# Design review: a minibinder for an Mth938-like protein

The target is an Mth938-like domain-containing protein from Hyphomicrobiales.

Target sequence: MSHRGSLLCLPDGIWAWEITAAGMIDSASLARVAAQADRIDTLIIGTGGDVWIAPPSLRAGLREQKIVLDTMQTGPAIRTYNVMLGEGRRVAAALIAVP

Starting binder: SKRVEELREALDKAVEKGKVSVKELEKIFEKFKDILPEDVKKFIKENLKKGNVRSAMIAFLEYLYWHLNQ

Predicted structure:
């Protein structure tokens, strides 16, 4: 289940996300993002407190769906998402909780 | 503060149900609006009236990040 507030912020709403650490992120865990790809230009992944580099295959797969991937720690991710959302950008976020 | 931790817990519970509803966020807002800065309170209230769950939720999260990571 949800691990203390990890979230997918998608065009249709805000969903619980089962991922608790950046190393667990894969295409399956981003399936809800892929399902709404036609409404998303940018996906921001907030990695919690971890340093994480998205696998090239994951980044390429998102690019094939016309989604630019940006990764950062969750605090900056929240701020960046809020700014882009306020600008009317087609942005989604996958945010790993920071305990 | 204890109230900020209680807000975090309330938001965590709203998320555990799968998809965050505007109705749950409205209940949380009414319970905790007294601890929110004026600009944050106004922003959340306006977005909840519009049914904009994303903007309201992210404003709550930004408030928490500021106050729990300090």
């Amino acid at each position: 289940m949800s691990h203390r507030g990890s979230l997918l912020c998608l065009p249709d709403g805000i969903w619980a996300w089962e991922i608790t650490a950046a190393g667990m992120i894969d295409s399956a865990s981003l399936a809800r993002v892929a399902a709404q790809a036609d409404r998303i230009d940018t996906l921001i992944i907030g990695t919690g407190g971890d340093v994480w580099i998205a696998p090239p295959s994951l980044r390429a797969g998102l690019r094939e769906q016309k989604i630019v991937l940006d990764t950062m720690q969750t605090g900056p991710a929240i701020r960046t998402y809020n700014v882009m959302l306020g600008e009317g950008r087609r942005v989604a976020a996958a945010l790993i909780a920071v305990p | 503060s204890k109230r900020v931790e209680e807000l975090r817990e309330a938001l965590d519970k709203a998320v555990e149900k799968g998809k965050v509803s505007v109705k749950e966020l409205e209940k949380i807002f009414e319970k905790f609006k007294d601890i929110l800065p004026e600009d944050v309170k106004k922003f959340i209230k306006e977005n909840l009236k519009k049914g904009n769950v994303r903007s309201a939720m992210i404003a709550f999260l930004e408030y928490l990040y500021w106050h729990l990571n300090q």

All structures and binding effects described here are model predictions, not experimental findings.

1. Mutating Arg8 to Met, Val20 to Thr, Arg54 to Phe and Tyr65 to Arg is predicted to be strongly detrimental relative to the starting binder, our reference. In the reference, Val20 pairs its backbone with the target's Ile14, Arg54 lies against the target's Pro11, Gly13, Ile14 and Leu85, and Tyr65 touches its Gly75. The candidate cannot be placed reliably, so the damage cannot be traced to one mutation.

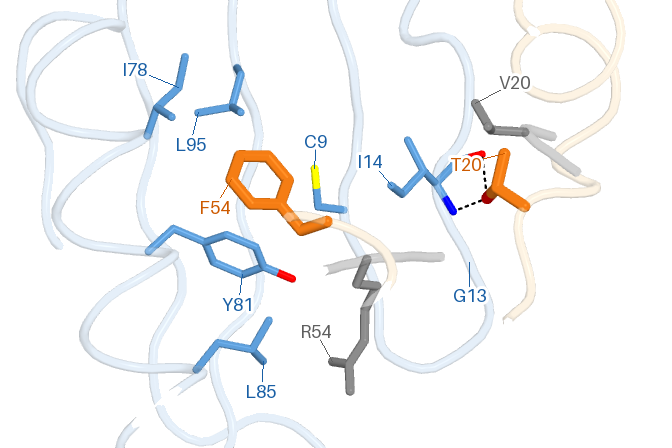
Arg54 to Phe and Val20 to Thr near the target's Ile14, Tyr81 and Leu85, with old side chains gray, new ones orange and target residues blue. These views use one predicted model apiece and draw its polar contacts as dashes; the text follows the consensus of the predictions, so the two can differ.

2. According to the model, Gly18 to Trp, Lys19 to His and Arg54 to Trp greatly decrease binding. In the reference, the loop residues Gly18 and Lys19 hydrogen-bond to the target's backbone at Ala16 and Asp12, respectively. No dependable binding mode emerges; the added rings may crowd this close approach.

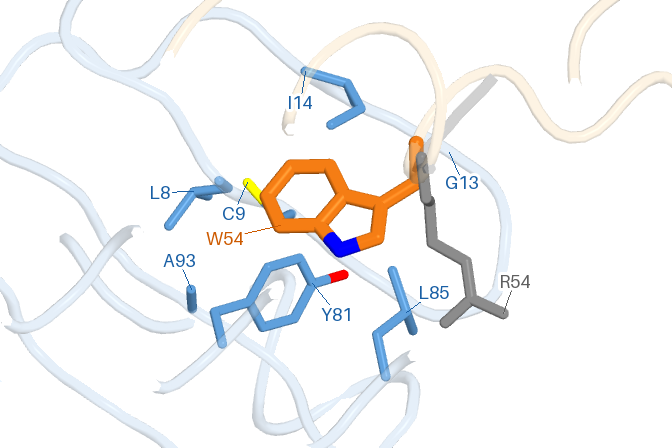
Arg54 to Trp, overlaid on the reference pose, near the target's Ile14, Tyr81 and Leu85.

3. With Val15 to Met, Gly18 to Tyr, Ser55 to Tyr and Asn69 to Leu in place, the binder is predicted to fall far short of the reference. Tyr18 and Tyr55 gain contacts with the target's Trp15 and Leu85, while Leu69 stays clear. However, Met15 keeps only Leu7 of the target residues that valine reached, losing Gly5 and Ala16. That poorer fit may outweigh the additions.

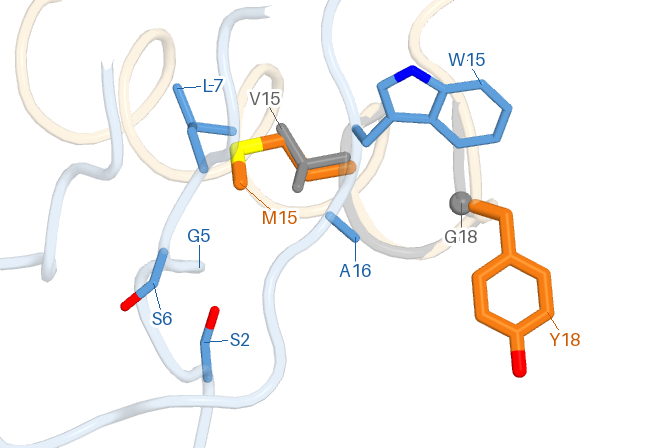
Val15 to Met and Gly18 to Tyr beside the target's Leu7, Trp15 and Ala16.

4. Per the prediction, Asp12 to Ile appears to boost binding. In the binder's first helix, aspartate touched only the target's Arg4; isoleucine covers both Arg4 and Gly5. The binder's Glu9 and Glu16 now form salt bridges with Arg4, and its Arg8 hydrogen-bonds to the backbone of the target's Val98. A nonpolar side chain plausibly seats the arginine where the flanking acids can reach it. This candidate becomes the reference.

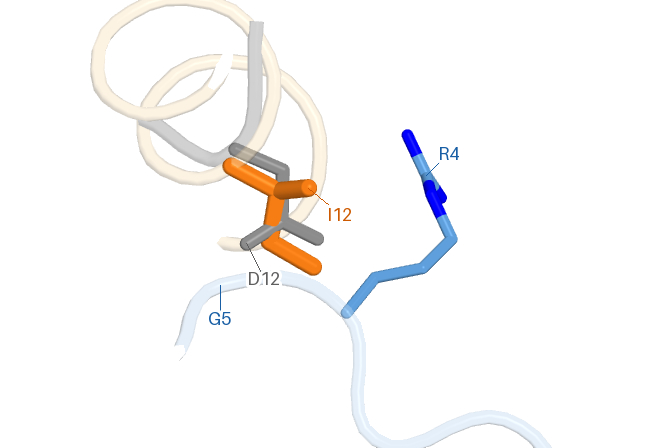
Asp12 to Ile beside the target's Arg4 and Gly5.

5. Combining Val20 to Phe, Phe43 to His and Tyr65 to Trp is computed to be very harmful. Trp65 extends its reach to the target's Thr74 and Val98, and His43 makes no contact. Phe20 still touches the target's Ile14, but the backbone hydrogen bonds from binder positions 18 and 20 disappear, as does the contact of the binder's Val53 with Ile14. The larger residue may displace the loop.

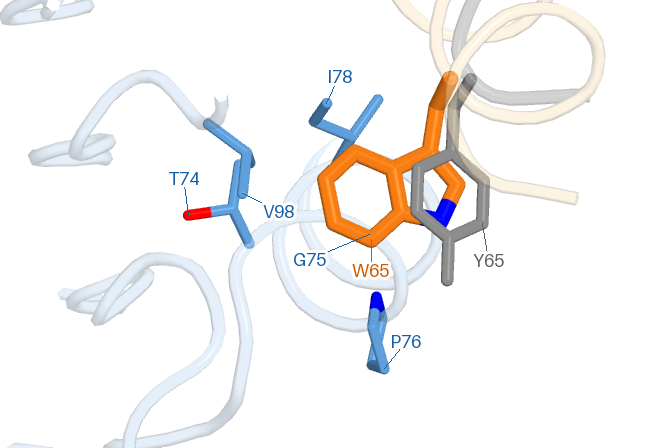
Tyr65 to Trp near the target's Thr74, Gly75 and Val98.

6. In the model, Lys13 to Glu, Gly18 to Leu, Val20 to Ala and Glu62 to Ser sharply weaken binding. The set alters two loop residues that pair with the target's backbone and removes Glu62, which bonded to the target's Arg79 and Asn82. With no trustworthy structure for the candidate, these effects cannot be separated.

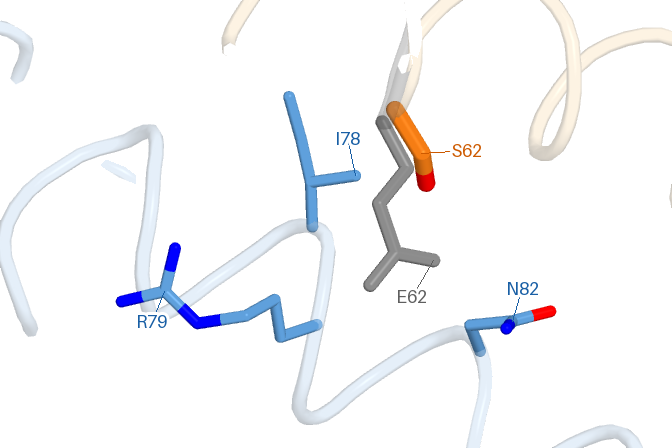
Glu62 to Ser near the target's Ile78, Arg79 and Asn82.

7. Carrying Arg8 to Ser, Ile58 to Leu and Glu62 to Arg, the binder is expected to underperform the reference badly. Ile58, in the fourth helix, rested on the target's helical residues Ile78, Tyr81 and Asn82, and Arg8 bonded to its Val98. The model finds no convincing placement. Putting an arginine opposite the target's Arg79 could add charge repulsion.

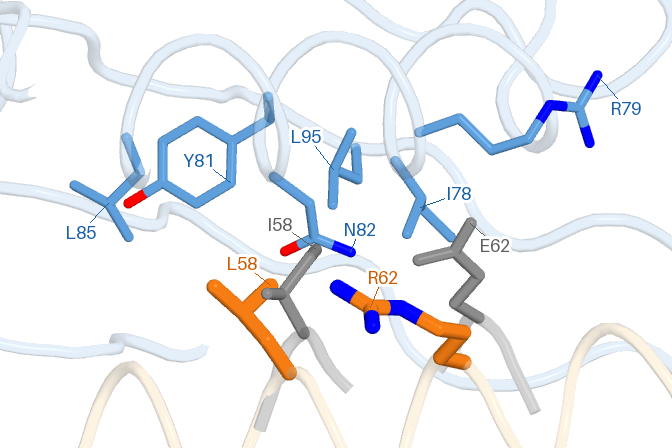
Ile58 to Leu and Glu62 to Arg facing the target's Ile78, Arg79, Tyr81 and Asn82.

8. Arg8 to Tyr, Met57 to Phe and Trp66 to Glu appear to boost modelled binding. Tyr8 hydrogen-bonds to the target's backbone at Arg4 instead of Val98. Phe57 spans the target's strand residues Leu7 and Ile14, where methionine reached only Ile14, and position 66 remains out of contact. Better hydrophobic coverage may offset the hydrogen bonds lost at the binder's Gly18 and Lys19, though no mutation is isolated. All three enter the reference.

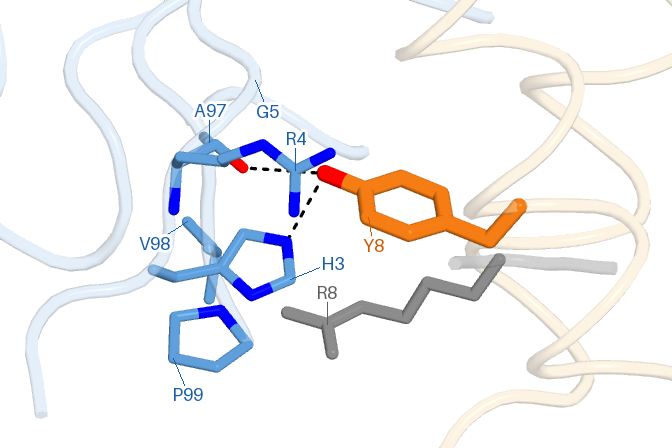
Arg8 to Tyr near the target's Arg4, Gly5 and Val98.

9. For Glu16 to Thr, Val20 to Met, Leu61 to Ala and Glu62 to Leu, the predicted verdict is severely detrimental. Both salt bridges to the target's Arg4 vanish, Met20 leaves its Ile14, and Ala61 only grazes its Ile78. Leu62 retains packing but cannot hydrogen-bond to the target's Asn82. The loss probably reflects several sites loosening together.

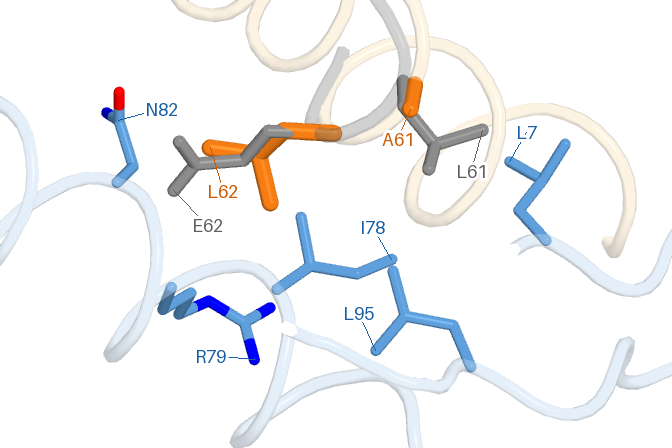
Glu62 to Leu and Leu61 to Ala near the target's Ile78, Arg79 and Asn82.

10. The model indicates that Ile12 to Val, Ser55 to Gln, Phe57 to Val and Tyr65 to Phe greatly reduce binding. Gln55 settles against the target's Leu85, but the smaller Val12 and Val57 lose its Arg4 and Leu7, respectively, and both Arg4 salt bridges break. Phe65, lacking a hydroxyl, gives up the reference's hydrogen bond to the target's Val98 backbone. Side-chain reach seems to matter here.

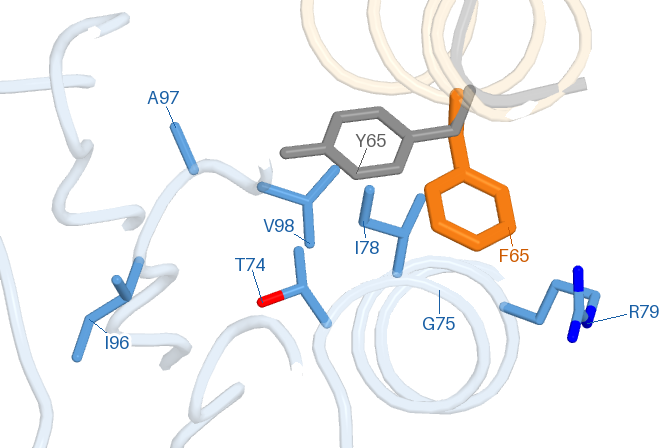
Tyr65 to Phe near the target's Thr74, Gly75, Ile78 and Val98.

11. With Glu16 to Tyr, Arg54 to Leu and Ile58 to Lys, the binder is predicted to trail the reference by a wide margin. Its position on the target becomes uncertain. The set removes an acidic partner of the target's Arg4, shortens a side chain touching its Leu85, and puts a charge against its Ile78 and Tyr81, where burial is probably costly.

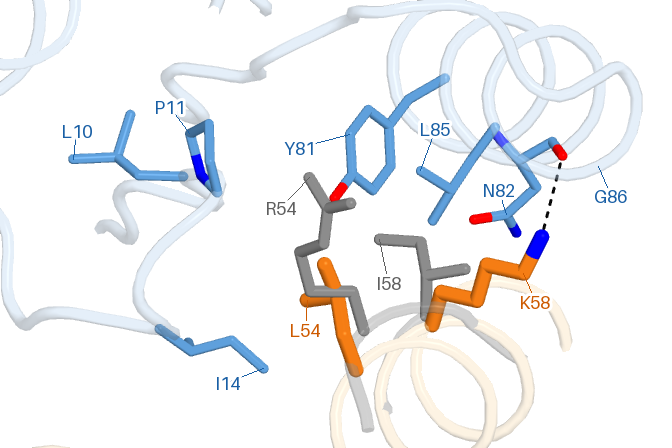
Ile58 to Lys and Arg54 to Leu near the target's Ile14, Tyr81 and Leu85.

12. By the prediction, Glu62 to Ser appears to be neutral. Glutamate lay against the target's Ile78 and Arg79 and hydrogen-bonded to its Asn82, whereas serine merely brushes Ile78. Those contacts seem dispensable here, which suggests that the other mutations drove the result for candidate 6. The reference keeps Glu62.

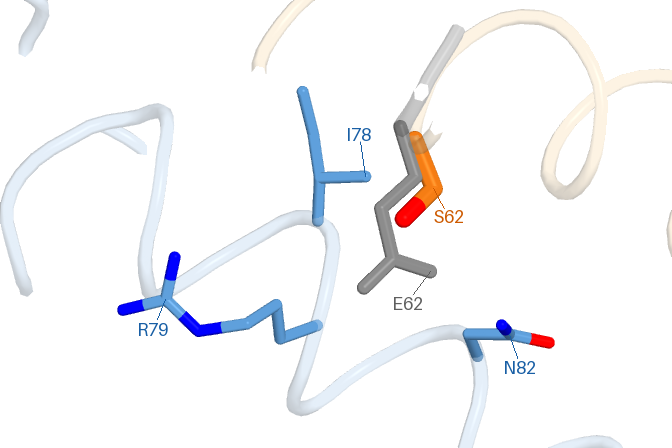
Glu62 to Ser facing the target's Ile78, Arg79 and Asn82.

13. Val15 to Thr is computed to be detrimental. Valine nestles among the target's Leu7, Ile14, Trp15 and Ala16; threonine retains only Ala16, although the binder's Lys19 picks up contacts nearby. The two side chains are similar in shape, so the likely cause is a hydroxyl replacing a methyl on a hydrophobic patch.

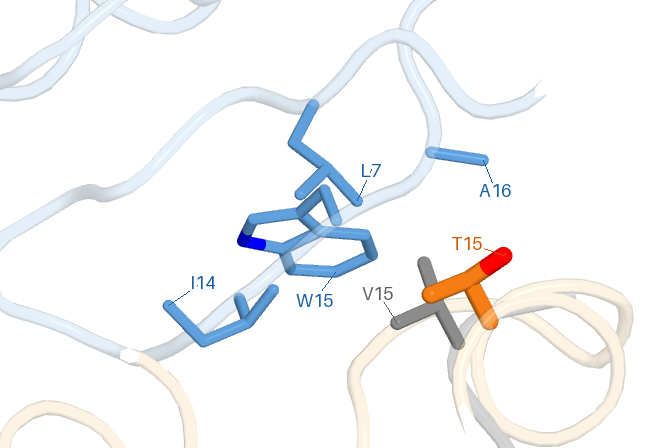
Val15 to Thr among the target's Leu7, Ile14, Trp15 and Ala16.

14. According to the model, Tyr8 to Lys, Lys13 to Glu and Glu26 to Lys decrease binding. Lys8 loses the hydrogen bond to the target's Arg4 backbone and only skims its Val98 and Pro99. Neither Glu13 nor Lys26 holds a contact. Position 8 is the most direct explanation, though the charge reversals may contribute.

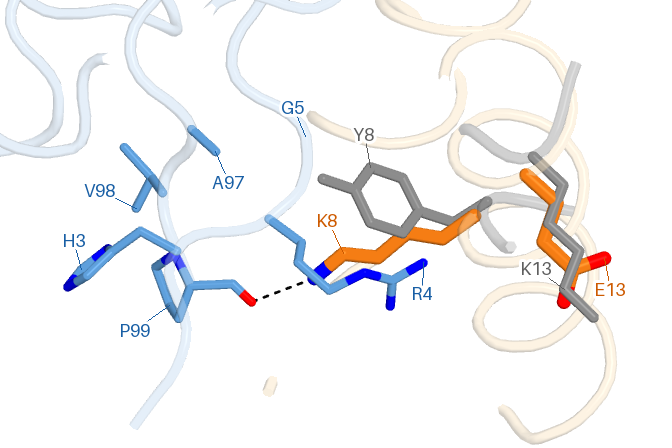
Tyr8 to Lys and Lys13 to Glu, with the target's Arg4, Val98 and Pro99.

15. With Val15 to Tyr, Ser55 to Ile and Tyr65 to Trp in place, the binder is expected to do far worse than the reference. No reliable complex is predicted. Tyrosine may be too large for valine's site beside the target's Leu7, and tryptophan lacks the hydroxyl that likely bonds to its Val98.

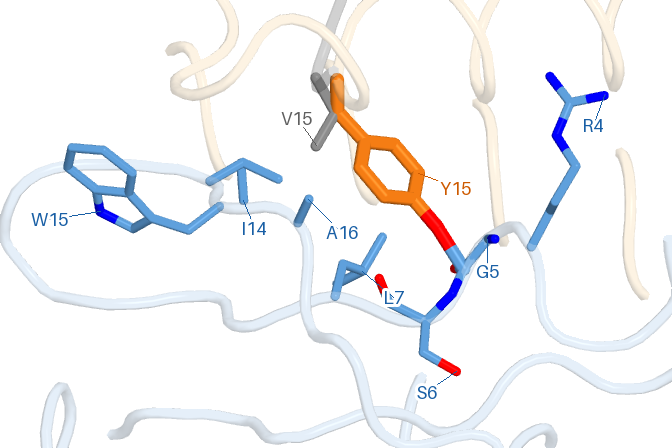
Val15 to Tyr near the target's Leu7, Ile14, Trp15 and Ala16.

16. Glu9 to Ala, Glu16 to Ala and Ile58 to Leu appear to compromise predicted binding heavily. Leu58 preserves isoleucine's contacts and adds the target's Cys9. Both alanines lose their salt bridges to the target's Arg4, and the binder's Glu5 forms one instead. This points toward the acidic pair, although a cost from leucine's shape cannot be excluded.

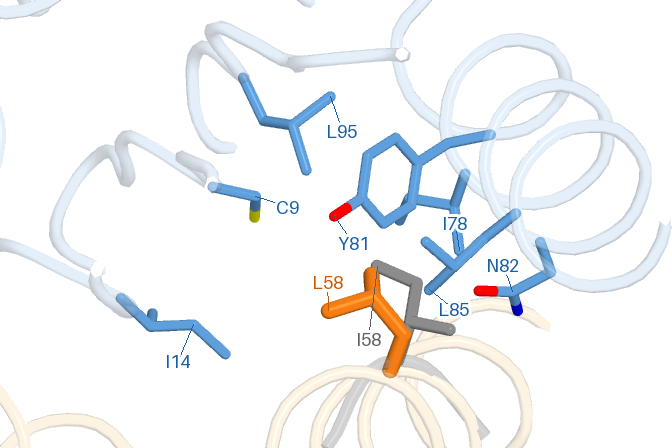
Ile58 to Leu among the target's Cys9, Ile78, Tyr81 and Asn82.

17. The set Tyr8 to Gln, Val20 to Ile, Phe57 to Met and Glu62 to Val is modelled as strongly detrimental. Gln8 touches the target's Arg4 without the backbone hydrogen bond, Ile20 scarcely reaches its Ile14, Met57 loses its Leu7, and Val62 keeps only its Ile78. The binder's Glu16 also loses its salt bridge. Even conservative hydrophobic swaps may disturb this fit.

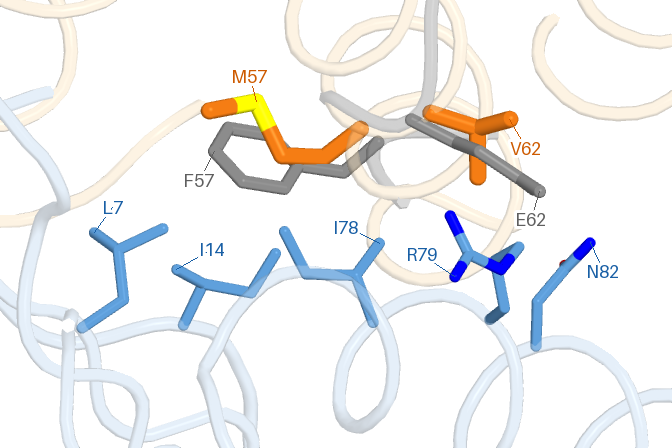
Glu62 to Val and Phe57 to Met near the target's Leu7, Ile14 and Ile78.

18. The model has Ile12 to Pro, Leu61 to His and Glu62 to Leu greatly lowering binding. Pro12 loses the target's Arg4 and Gly5, His61 trades its Ile78 for Leu7, and Leu62 drops the bond to its Asn82. The whole binder shifts, pulling Val15 off the target's Leu7 and Trp15. Proline probably distorts the first helix.

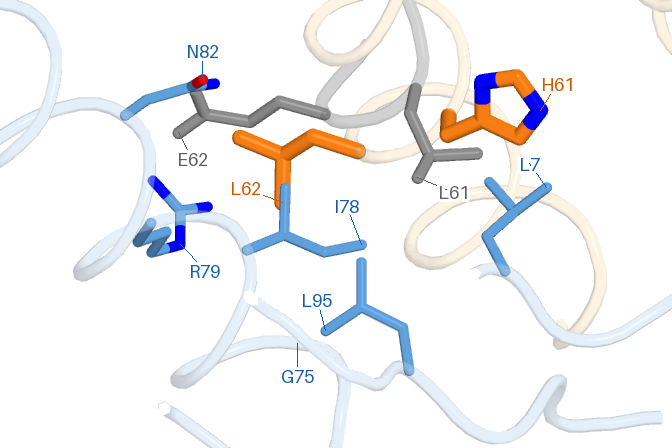
Glu62 to Leu and Leu61 to His near the target's Leu7, Ile78 and Asn82.

19. With Phe43 to Lys, Asn47 to Tyr, Ser55 to Gln and Ala59 to Asn, the binder is predicted to outperform the reference. Serine hardly reached the target's Leu85; Gln55 rests on it and hydrogen-bonds to both the side chain and backbone of the target's Asn82. Asn59 also bonds to Asn82, while Lys43 and Tyr47 make no steady contact. The amide pair plausibly explains the gain, though Gln55 did not rescue candidate 10. All four mutations are kept.

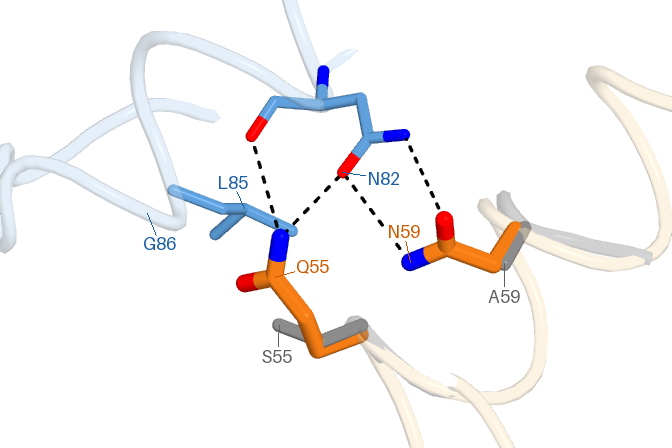
Ser55 to Gln and Ala59 to Asn beside the target's Asn82 and Leu85.

Candidate 19 is the best design overall. It accumulates the mutations of candidates 4, 8 and 19 and is predicted to bind far better than the starting binder, with a confidently modelled interface.

Final binder: SKRVEELYEALIKAVEKGKVSVKELEKIFEKFKDILPEDVKKKIKEYLKKGNVRQAFINFLEYLYEHLNQ

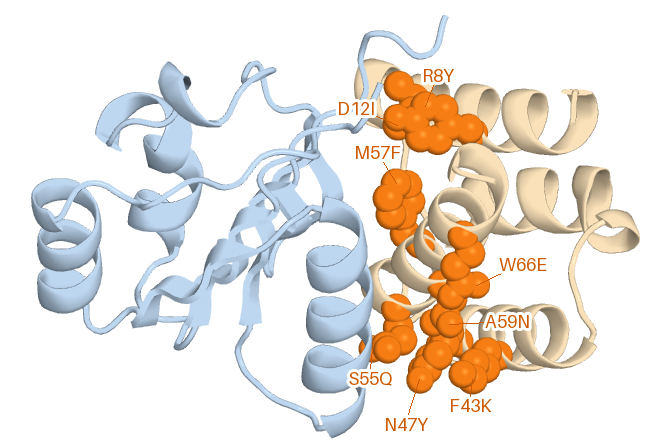
The final complex, with the target pale blue, the binder pale orange and side chains that differ from the start as orange spheres.

The predictions favor a binder that covers the target's Leu7, Ile14 and Ile78 with well-fitted hydrophobic side chains: Val15, Val20, Phe57, Ile58 and Leu61. At the target's Arg4, they favor nonpolar Ile12 flanked by acidic Glu9 and Glu16, with Tyr8 bonding to the backbone. They also favor amides at binder positions 55 and 59 for the target's Asn82, a long Arg54 across its Pro11 and Leu85, and Tyr65 reaching its Val98 backbone. Binder position 62 tolerates serine.

The clearest single preferences are isoleucine over aspartate at binder position 12 and valine over threonine at 15. The predictions also discourage proline in the first helix, removing the acidic pair, shrinking positions 57 or 61, and replacing Gly18, Val20, Arg54, Ile58 or Tyr65, though these warnings all come from candidates with several mutations.